# Design review: a nanobody against a DUF2384 domain-containing protein

The nanobody covers a largely helical surface of a DUF2384 domain-containing protein from Betaproteobacteria. Leucines, alanines and other nonpolar residues form a hydrophobic patch, bordered by charged side chains and a loop carrying an asparagine. All structures and binding effects described here come from computed models of the complex, not from measurements.

Target sequence: MAGPLQRIATIKEGVQARRLGELSTALARPQEWLLQLLGLPRTTINRKIRNDQMLTTDQSERVLGLARLIGQVAAIVQQSGDPAGFNAAAWVSDWIEKPNPALGNRRPAEFMDTLAGQEVLAGLLAQMQTGAYA

Starting nanobody: QVQLVESGGGLVQPGGSLRLSCAASRSISINSATGWYRQAPGKERESVASHTNSGRTYYADSVKGRFTISRDNAKNTVYLQMNSLKPEDTAVYYCTTFNFEILETSWGQGTQVTVSS

Predicted starting complex, target first:
Amino acid sequence: MAGPLQRIATIKEGVQARRLGELSTALARPQEWLLQLLGLPRTTINRKIRNDQMLTTDQSERVLGLARLIGQVAAIVQQSGDPAGFNAAAWVSDWIEKPNPALGNRRPAEFMDTLAGQEVLAGLLAQMQTGAYA
Amino acid sequence: QVQLVESGGGLVQPGGSLRLSCAASRSISINSATGWYRQAPGKERESVASHTNSGRTYYADSVKGRFTISRDNAKNTVYLQMNSLKPEDTAVYYCTTFNFEILETSWGQGTQVTVSS
């Protein structure tokens, strides 16, 4: 599991825009879904992918915030027992789309386009204790 | 780190089938997804298929209905079944894992698939 210092180093180097295509493929979700989730501008990002350019610092932080939430869920499941067959990324990508009572029945996805929103979600996940999520 | 070793490539006639295998050094688990990319001569590397271990799959439009990604958890092995092969499928095929924590893809060394009469 990557620590905060590793995330800071990656943020300073920047995330390559082509990683968004790899990430959406790995999530088995359309790239447009990922761009909308993180509030990333489609035209700018598509240009950066074509030209093999880096995301800005702000854009990189938002992408790494999703990675943070996935890693948080993975750690919770790892601590609570046998994680065999569990896929933290798939769980997060489904969980993020479902209305949540702790968020006034808003979807966690609505919070992913800002760092402050992502911090709210990280706190919510931390409060969910050790439960099995399968 | 997961180490990936591909096998099963070779020469096959159009319309034929091949099954690629990818042995992983440990279980593909909680923070990674597996997939296959290919690179034809003079072309950019492209995603072919991806699998999360609990359900979702992705296939490139050019291979949908012909290729199937699967896994055998007992053997830590991922497969790509390639049916109805076409000359356009000729490429080096790479087994991959995507690490969700650091947003990086790990690559096998690749296996050549050649579809030719």
């Amino acid at each position: 599991m990557a620590g905060p210092l590793q995330r800071i180093a990656t943020i300073k180097e920047g995330v390559q825009a082509r990683r968004l295509g790899e990430l959406s493929t790995a999530l088995a979700r359309p790239q447009e879904w990922l761009l909308q989730l993180l509030g990333l501008p489609r035209t700018t990002i598509n240009r950066k992918i074509r030209n093999d350019q880096m995301l800005t610092t702000d854009q990189s932080e938002r992408v790494l915030g999703l990675a943070r939430l996935i890693g948080q869920v993975a750690a919770i499941v790892q601590q609570s027992g046998d994680p065999a067959g569990f896929n933290a990324a798939a769980w997060v990508s489904d969980w993020i789309e479902k209305p949540n009572p702790a968020l006034g029945n808003r979807r966690p996805a609505e919070f992913m386009d800002t760092l402050a929103g992502q911090e709210v979600l990280a706190g919510l996940l931390a409060q969910m204790q050790t439960g099995a999520y399968a | 780190q997961v180490q990936l070793v591909e096998s099963g490539g070779g020469l096959v006639q159009p319309g034929g089938s091949l099954r690629l295998s990818c042995a992983a050094s440990r279980s593909i688990s909680i923070n990674s997804a597996t997939g296959w990319y290919r690179q034809a001569p003079g072309k950019e590397r492209e995603s072919v298929a991806s699998h999360t271990n609990s359900g979702r799959t992705y296939y490139a439009d050019s291979v949908k209905g012909r290729f199937t990604i699967s896994r055998d958890n007992a053997k830590n092995t991922v497969y790509l079944q390639m049916n109805s092969l076409k000359p356009e499928d000729t490429a080096v095929y790479y087994c991959t894992t995507f690490n969700f924590e650091i947003l990086e893809t790990s690559w096998g060394q690749g296996t050549q698939v050649t579809v030719s009469s």

Numbering is sequential along each chain and follows no antibody scheme. In the starting model, the binder's CDR3 lays F98, F100 and L103 across the patch around target L23. CDR1 touches target A26 and A74, while CDR2 spans from target T25 to D94. Each step makes one edit to the current lead, the best design up to that point.

## CDR1 and CDR2 around the target's loop and helices

The first step, S54->D in CDR2, is predicted to be neutral. Serine only grazes target G85, N87 and A90, and aspartate stays just as loosely beside the last two, apparently without a partner for its charge. Elsewhere, binder R56 gains contact with target A90, and binder E101 loses a hydrogen bond to target M1. The starting design remains the current lead.

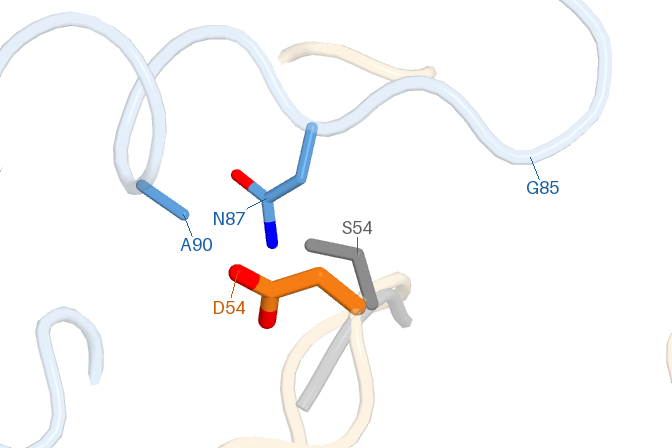
S54->D beside target G85, N87 and A90, with the old side chain in gray, the new one in orange and target residues in blue. Throughout, dashed lines are the polar contacts of just the one model drawn; a bond that most other predictions lack is treated as absent in the text.

With A33->L in CDR1, predicted binding is far weaker. Alanine rests its methyl group on target A26, whereas the leucine variant has no reliably modelled pose. A lack of room is plausible, and alanine stays.

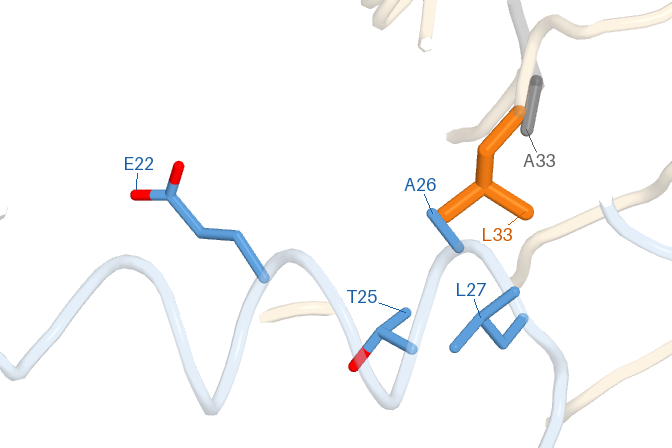
A33->L overlaid on the earlier design's pose, near target E22, T25, A26 and L27.

N31->Q, also in CDR1, is predicted to be beneficial and enters the current lead. Asparagine sits against target A74, while glutamine, the same amide on a longer arm, only brushes target A74 and A88. Binder I30 also loses its contact with target A74, so the contacts do not explain the gain.

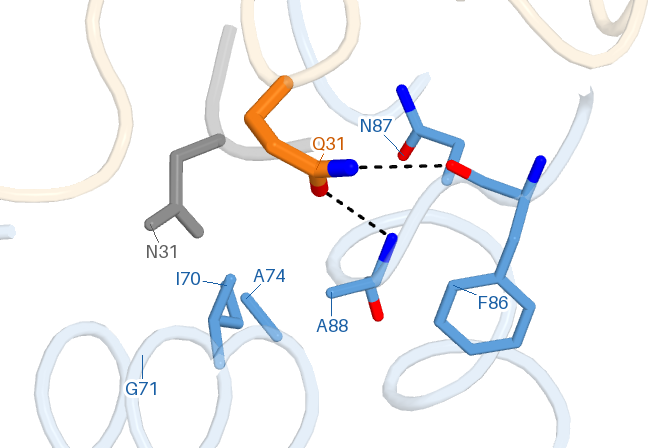
N31->Q among target residues including A74, F86, N87 and A88.

## Around the target's E22 to A28 stretch

Predicted binding is weaker after T105->S in CDR3, so threonine is kept. Threonine hydrogen-bonds to target E22, and serine keeps that bond while adding one to target R19. The extra bond does not bring an advantage, perhaps because threonine's branched side chain holds the local conformation better.

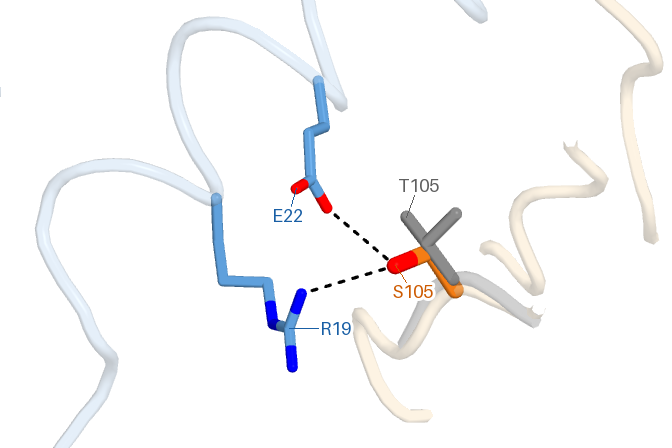
T105->S with target R19 and E22.

The same substitution in CDR2, T52->S, is predicted to be deleterious and is dropped. In the current lead, threonine lightly touches target A26, N87 and A90, but serine reaches only N87. Removing the methyl group probably leaves a loosely filled space emptier.

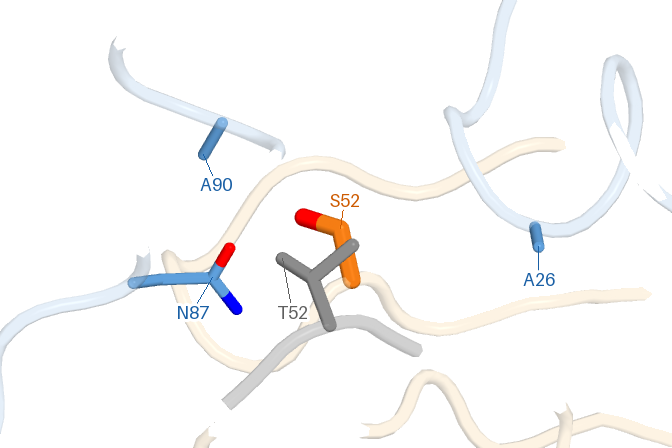
T52->S with target A26, N87 and A90.

For Y58->K in CDR2, predicted binding is much weaker. The tyrosine lies against target T25 and A28, and with lysine the complex cannot be placed with confidence. A flexible, charged chain is likely a poor substitute for the broad ring, and nearby target R29 may repel it. Tyrosine stays.

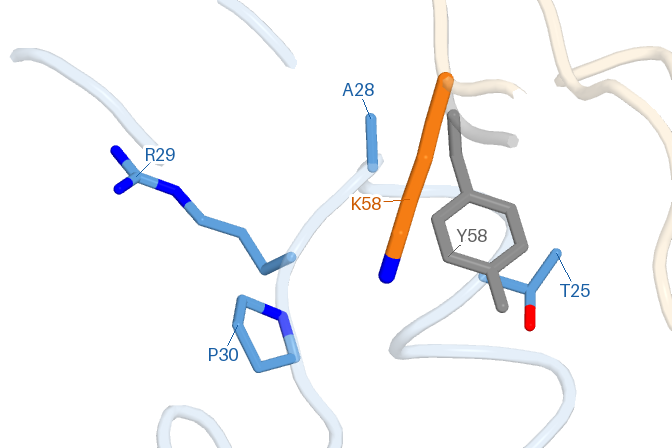
Y58->K beside target T25, A28, R29 and P30.

Back in CDR1, A33->G is predicted to be strongly deleterious. Glycine lacks the methyl group that meets target A26, and no dependable pose emerges. Lost packing or a more flexible backbone could be responsible.

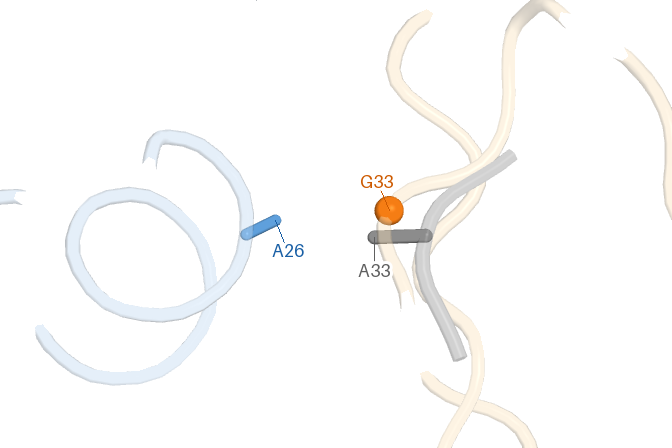
A33->G opposite target A26.

A33->R also leaves predicted binding far weaker, and the current lead keeps alanine. A long, charged side chain replaces the compact contact with target A26, and the binding mode becomes uncertain. Together with leucine and glycine, this suggests a close fit that needs a methyl group and has little room for more.

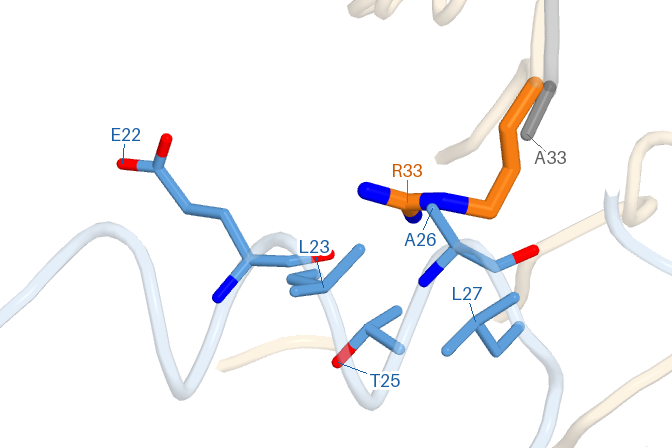
A33->R overlaid on the earlier design's pose, near target E22, L23, T25, A26 and L27.

## The hydrophobic patch and its edges

E101->L in CDR3 makes predicted binding stronger and is carried forward. Glutamate lies against target M1, at the very start of the chain, whereas leucine settles on target I70 in a helix. Trading a charge for a nonpolar side chain plausibly extends the coverage of the hydrophobic patch. The gain comes despite the loss of binder S50's hydrogen bond to the backbone of target T25.

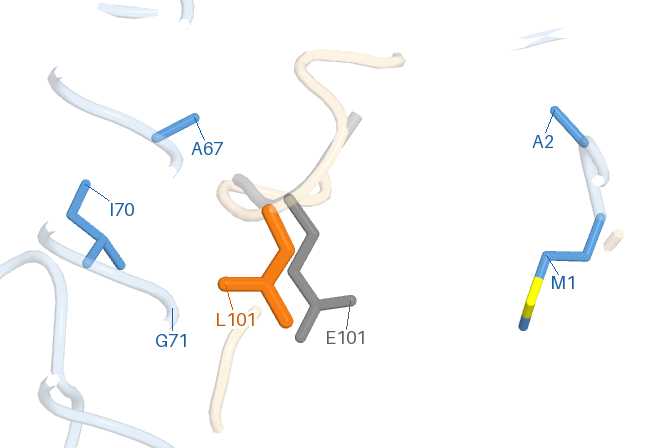
E101->L with target M1, A2, A67, I70 and G71.

In CDR2, S54->Y is predicted to be deleterious and is not adopted. Tyrosine presses against target N87, where serine only skims G85, N87 and A90. Binder S50 regains its bond to target T25, but binder R56 loses the hydrogen bond it makes to the backbone of target L27 in the current lead. Since the smaller aspartate is tolerated here, the ring's bulk may be shifting CDR2 unfavorably.

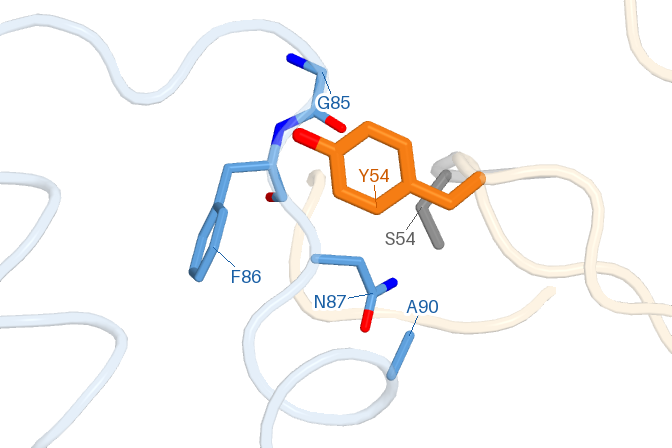
S54->Y beside target G85, F86, N87 and A90.

Predicted binding is far weaker with L103->Y in CDR3. Leucine nestles among target L23, V63, L64 and A67, and its backbone hydrogen-bonds to target R19. The tyrosine variant yields no trustworthy pose, possibly because this nonpolar pocket cannot house a longer, rigid side chain tipped with a hydroxyl. Leucine is retained.

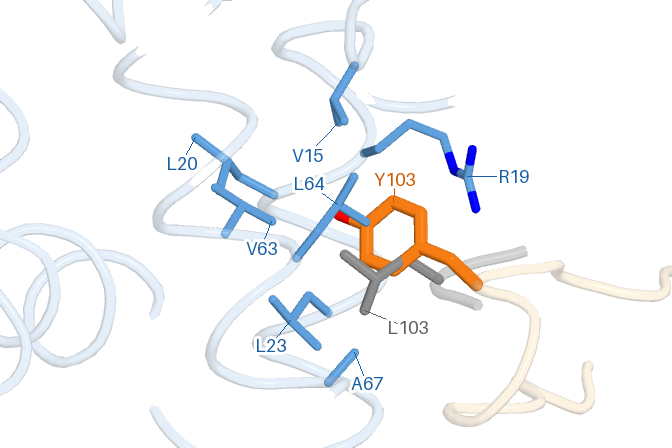
L103->Y among target residues including R19, L23, V63, L64 and A67.

F100->D, in the same loop, is predicted to be severely deleterious and is discarded. Phenylalanine bridges target L23, A26, L27, I70 and A89, and with aspartate the model finds no convincing arrangement. The edit probably both removes central packing and puts a charge where it would be costly to bury.

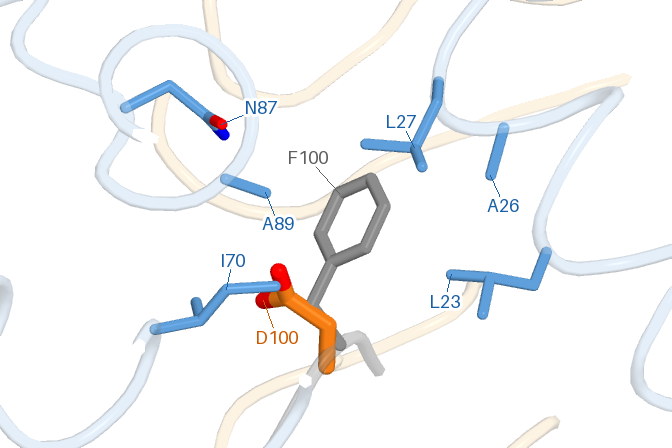
F100->D overlaid on the earlier design's pose, near target L23, A26, L27, I70 and A89.

## The space beside target N87 and the surrounding rim

With T52->L in CDR2, predicted binding is stronger, and the edit joins the current lead. Threonine by now makes only glancing contact with target A26 and N87. Leucine fits against target L27, N87, A89 and A90, and its backbone hydrogen-bonds to N87. Around it, binder N53 meets target N87, binder R56 bonds to target S93, and binder S50 recovers its bond to target T25. The order of serine, threonine and leucine suggests that this space rewards nonpolar filling.

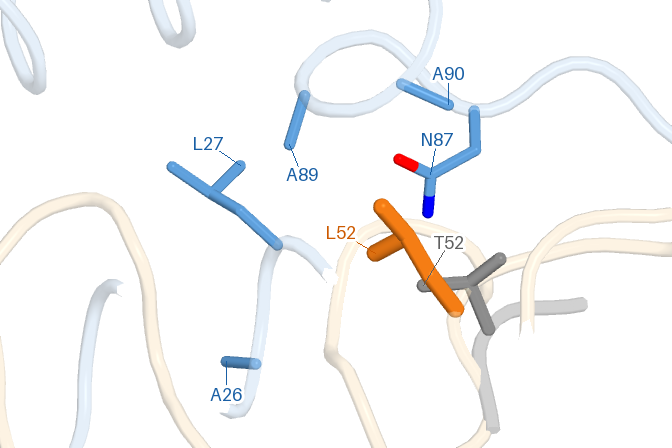
T52->L with target A26, L27, N87, A89 and A90.

T57->Y, further along CDR2, is predicted to be neutral, leaving the current lead unchanged. Both residues have only marginal contact with target A28, so the ring seems to add little to the interface. Binder N53 loses its packing against target N87 at no evident cost.

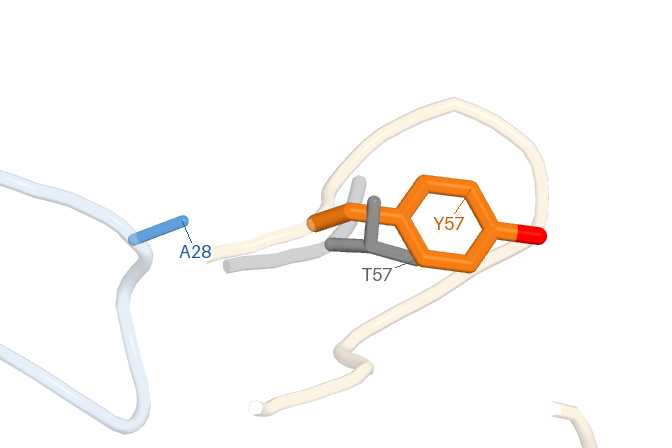
T57->Y near target A28.

After Q31->F in CDR1, predicted binding is much weaker, so glutamine stays. In the current lead it now hydrogen-bonds to the backbone of target A88. Phenylalanine cannot make that side-chain bond and may crowd the site, although its pose is too uncertain to confirm either explanation.

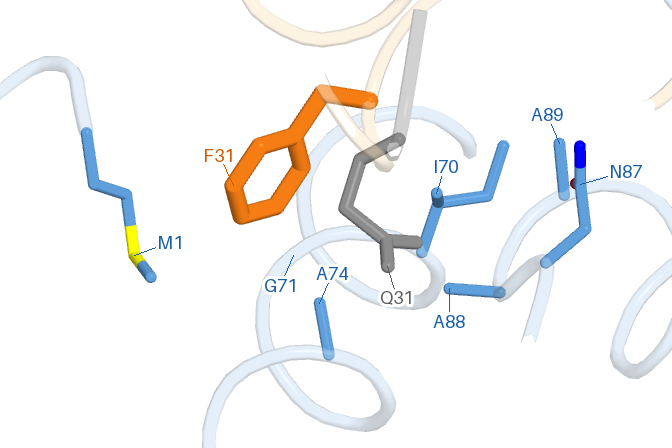
Q31->F among target residues including I70, A74, N87 and A88.

T105->Y in CDR3 is predicted to be highly deleterious and is set aside. Threonine hydrogen-bonds to target E22, while the tyrosine variant has no reliable placement. Serine and tyrosine both carry a hydroxyl, so threonine's advantage likely lies in its compact, branched shape.

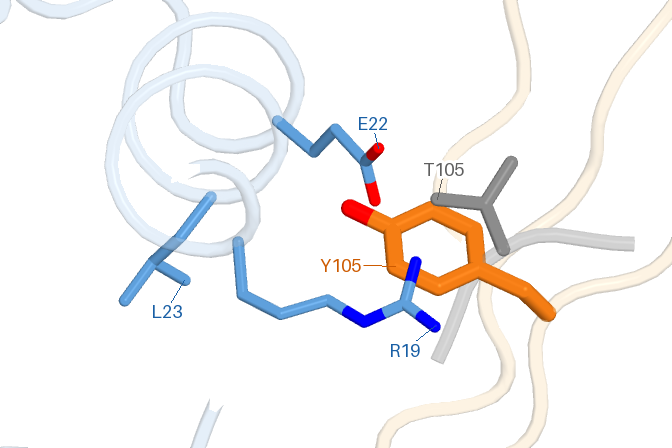
T105->Y overlaid on the earlier design's pose, near target R19, E22 and L23.

## The interface as a whole

The best design carries N31->Q, E101->L and T52->L. Its predicted binding is far stronger than that of the starting nanobody, and its interface is modelled with confidence.

Final nanobody: QVQLVESGGGLVQPGGSLRLSCAASRSISIQSATGWYRQAPGKERESVASHLNSGRTYYADSVKGRFTISRDNAKNTVYLQMNSLKPEDTAVYYCTTFNFLILETSWGQGTQVTVSS

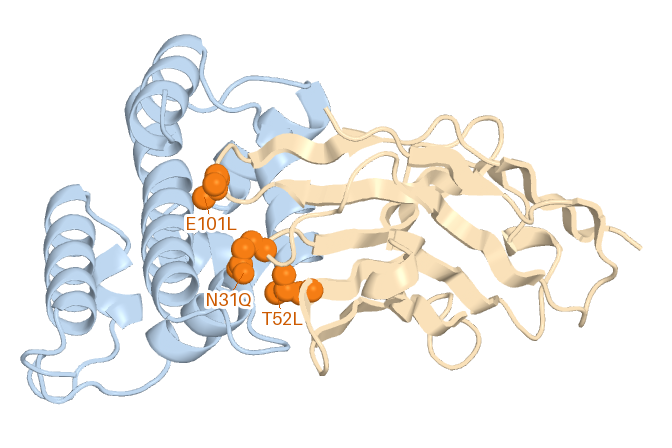
The final complex, with the target in pale blue, the binder in pale orange and the side chains that differ from the start as orange spheres.

The predictions favor a binder with a closely fitted hydrophobic core: phenylalanine at 100 across target L23, L27 and I70, leucine at 103 against target V63 and L64, and leucine at 52 between target L27 and A90. They also prefer leucine to glutamate at binder position 101, although its contact with target I70 is not evident in the final model. Along target T25 to A28, they favor alanine at binder position 33 and tyrosine at 58.

At the rim, the preferred binder residues are polar: glutamine at 31 for the backbone of target A88, and threonine at 105 for target E22. Binder F98 adds packing and binder R56 forms a salt bridge with target D94, but neither is tested by an edit. Binder positions 54 and 57 tolerate some change without a predicted gain.

The predictions argue against charged replacements at binder positions 33, 58 and 100, aromatic rings at 31, 54, 103 and 105, added bulk at 33, and removal of a methyl group at 33, 52 or 105.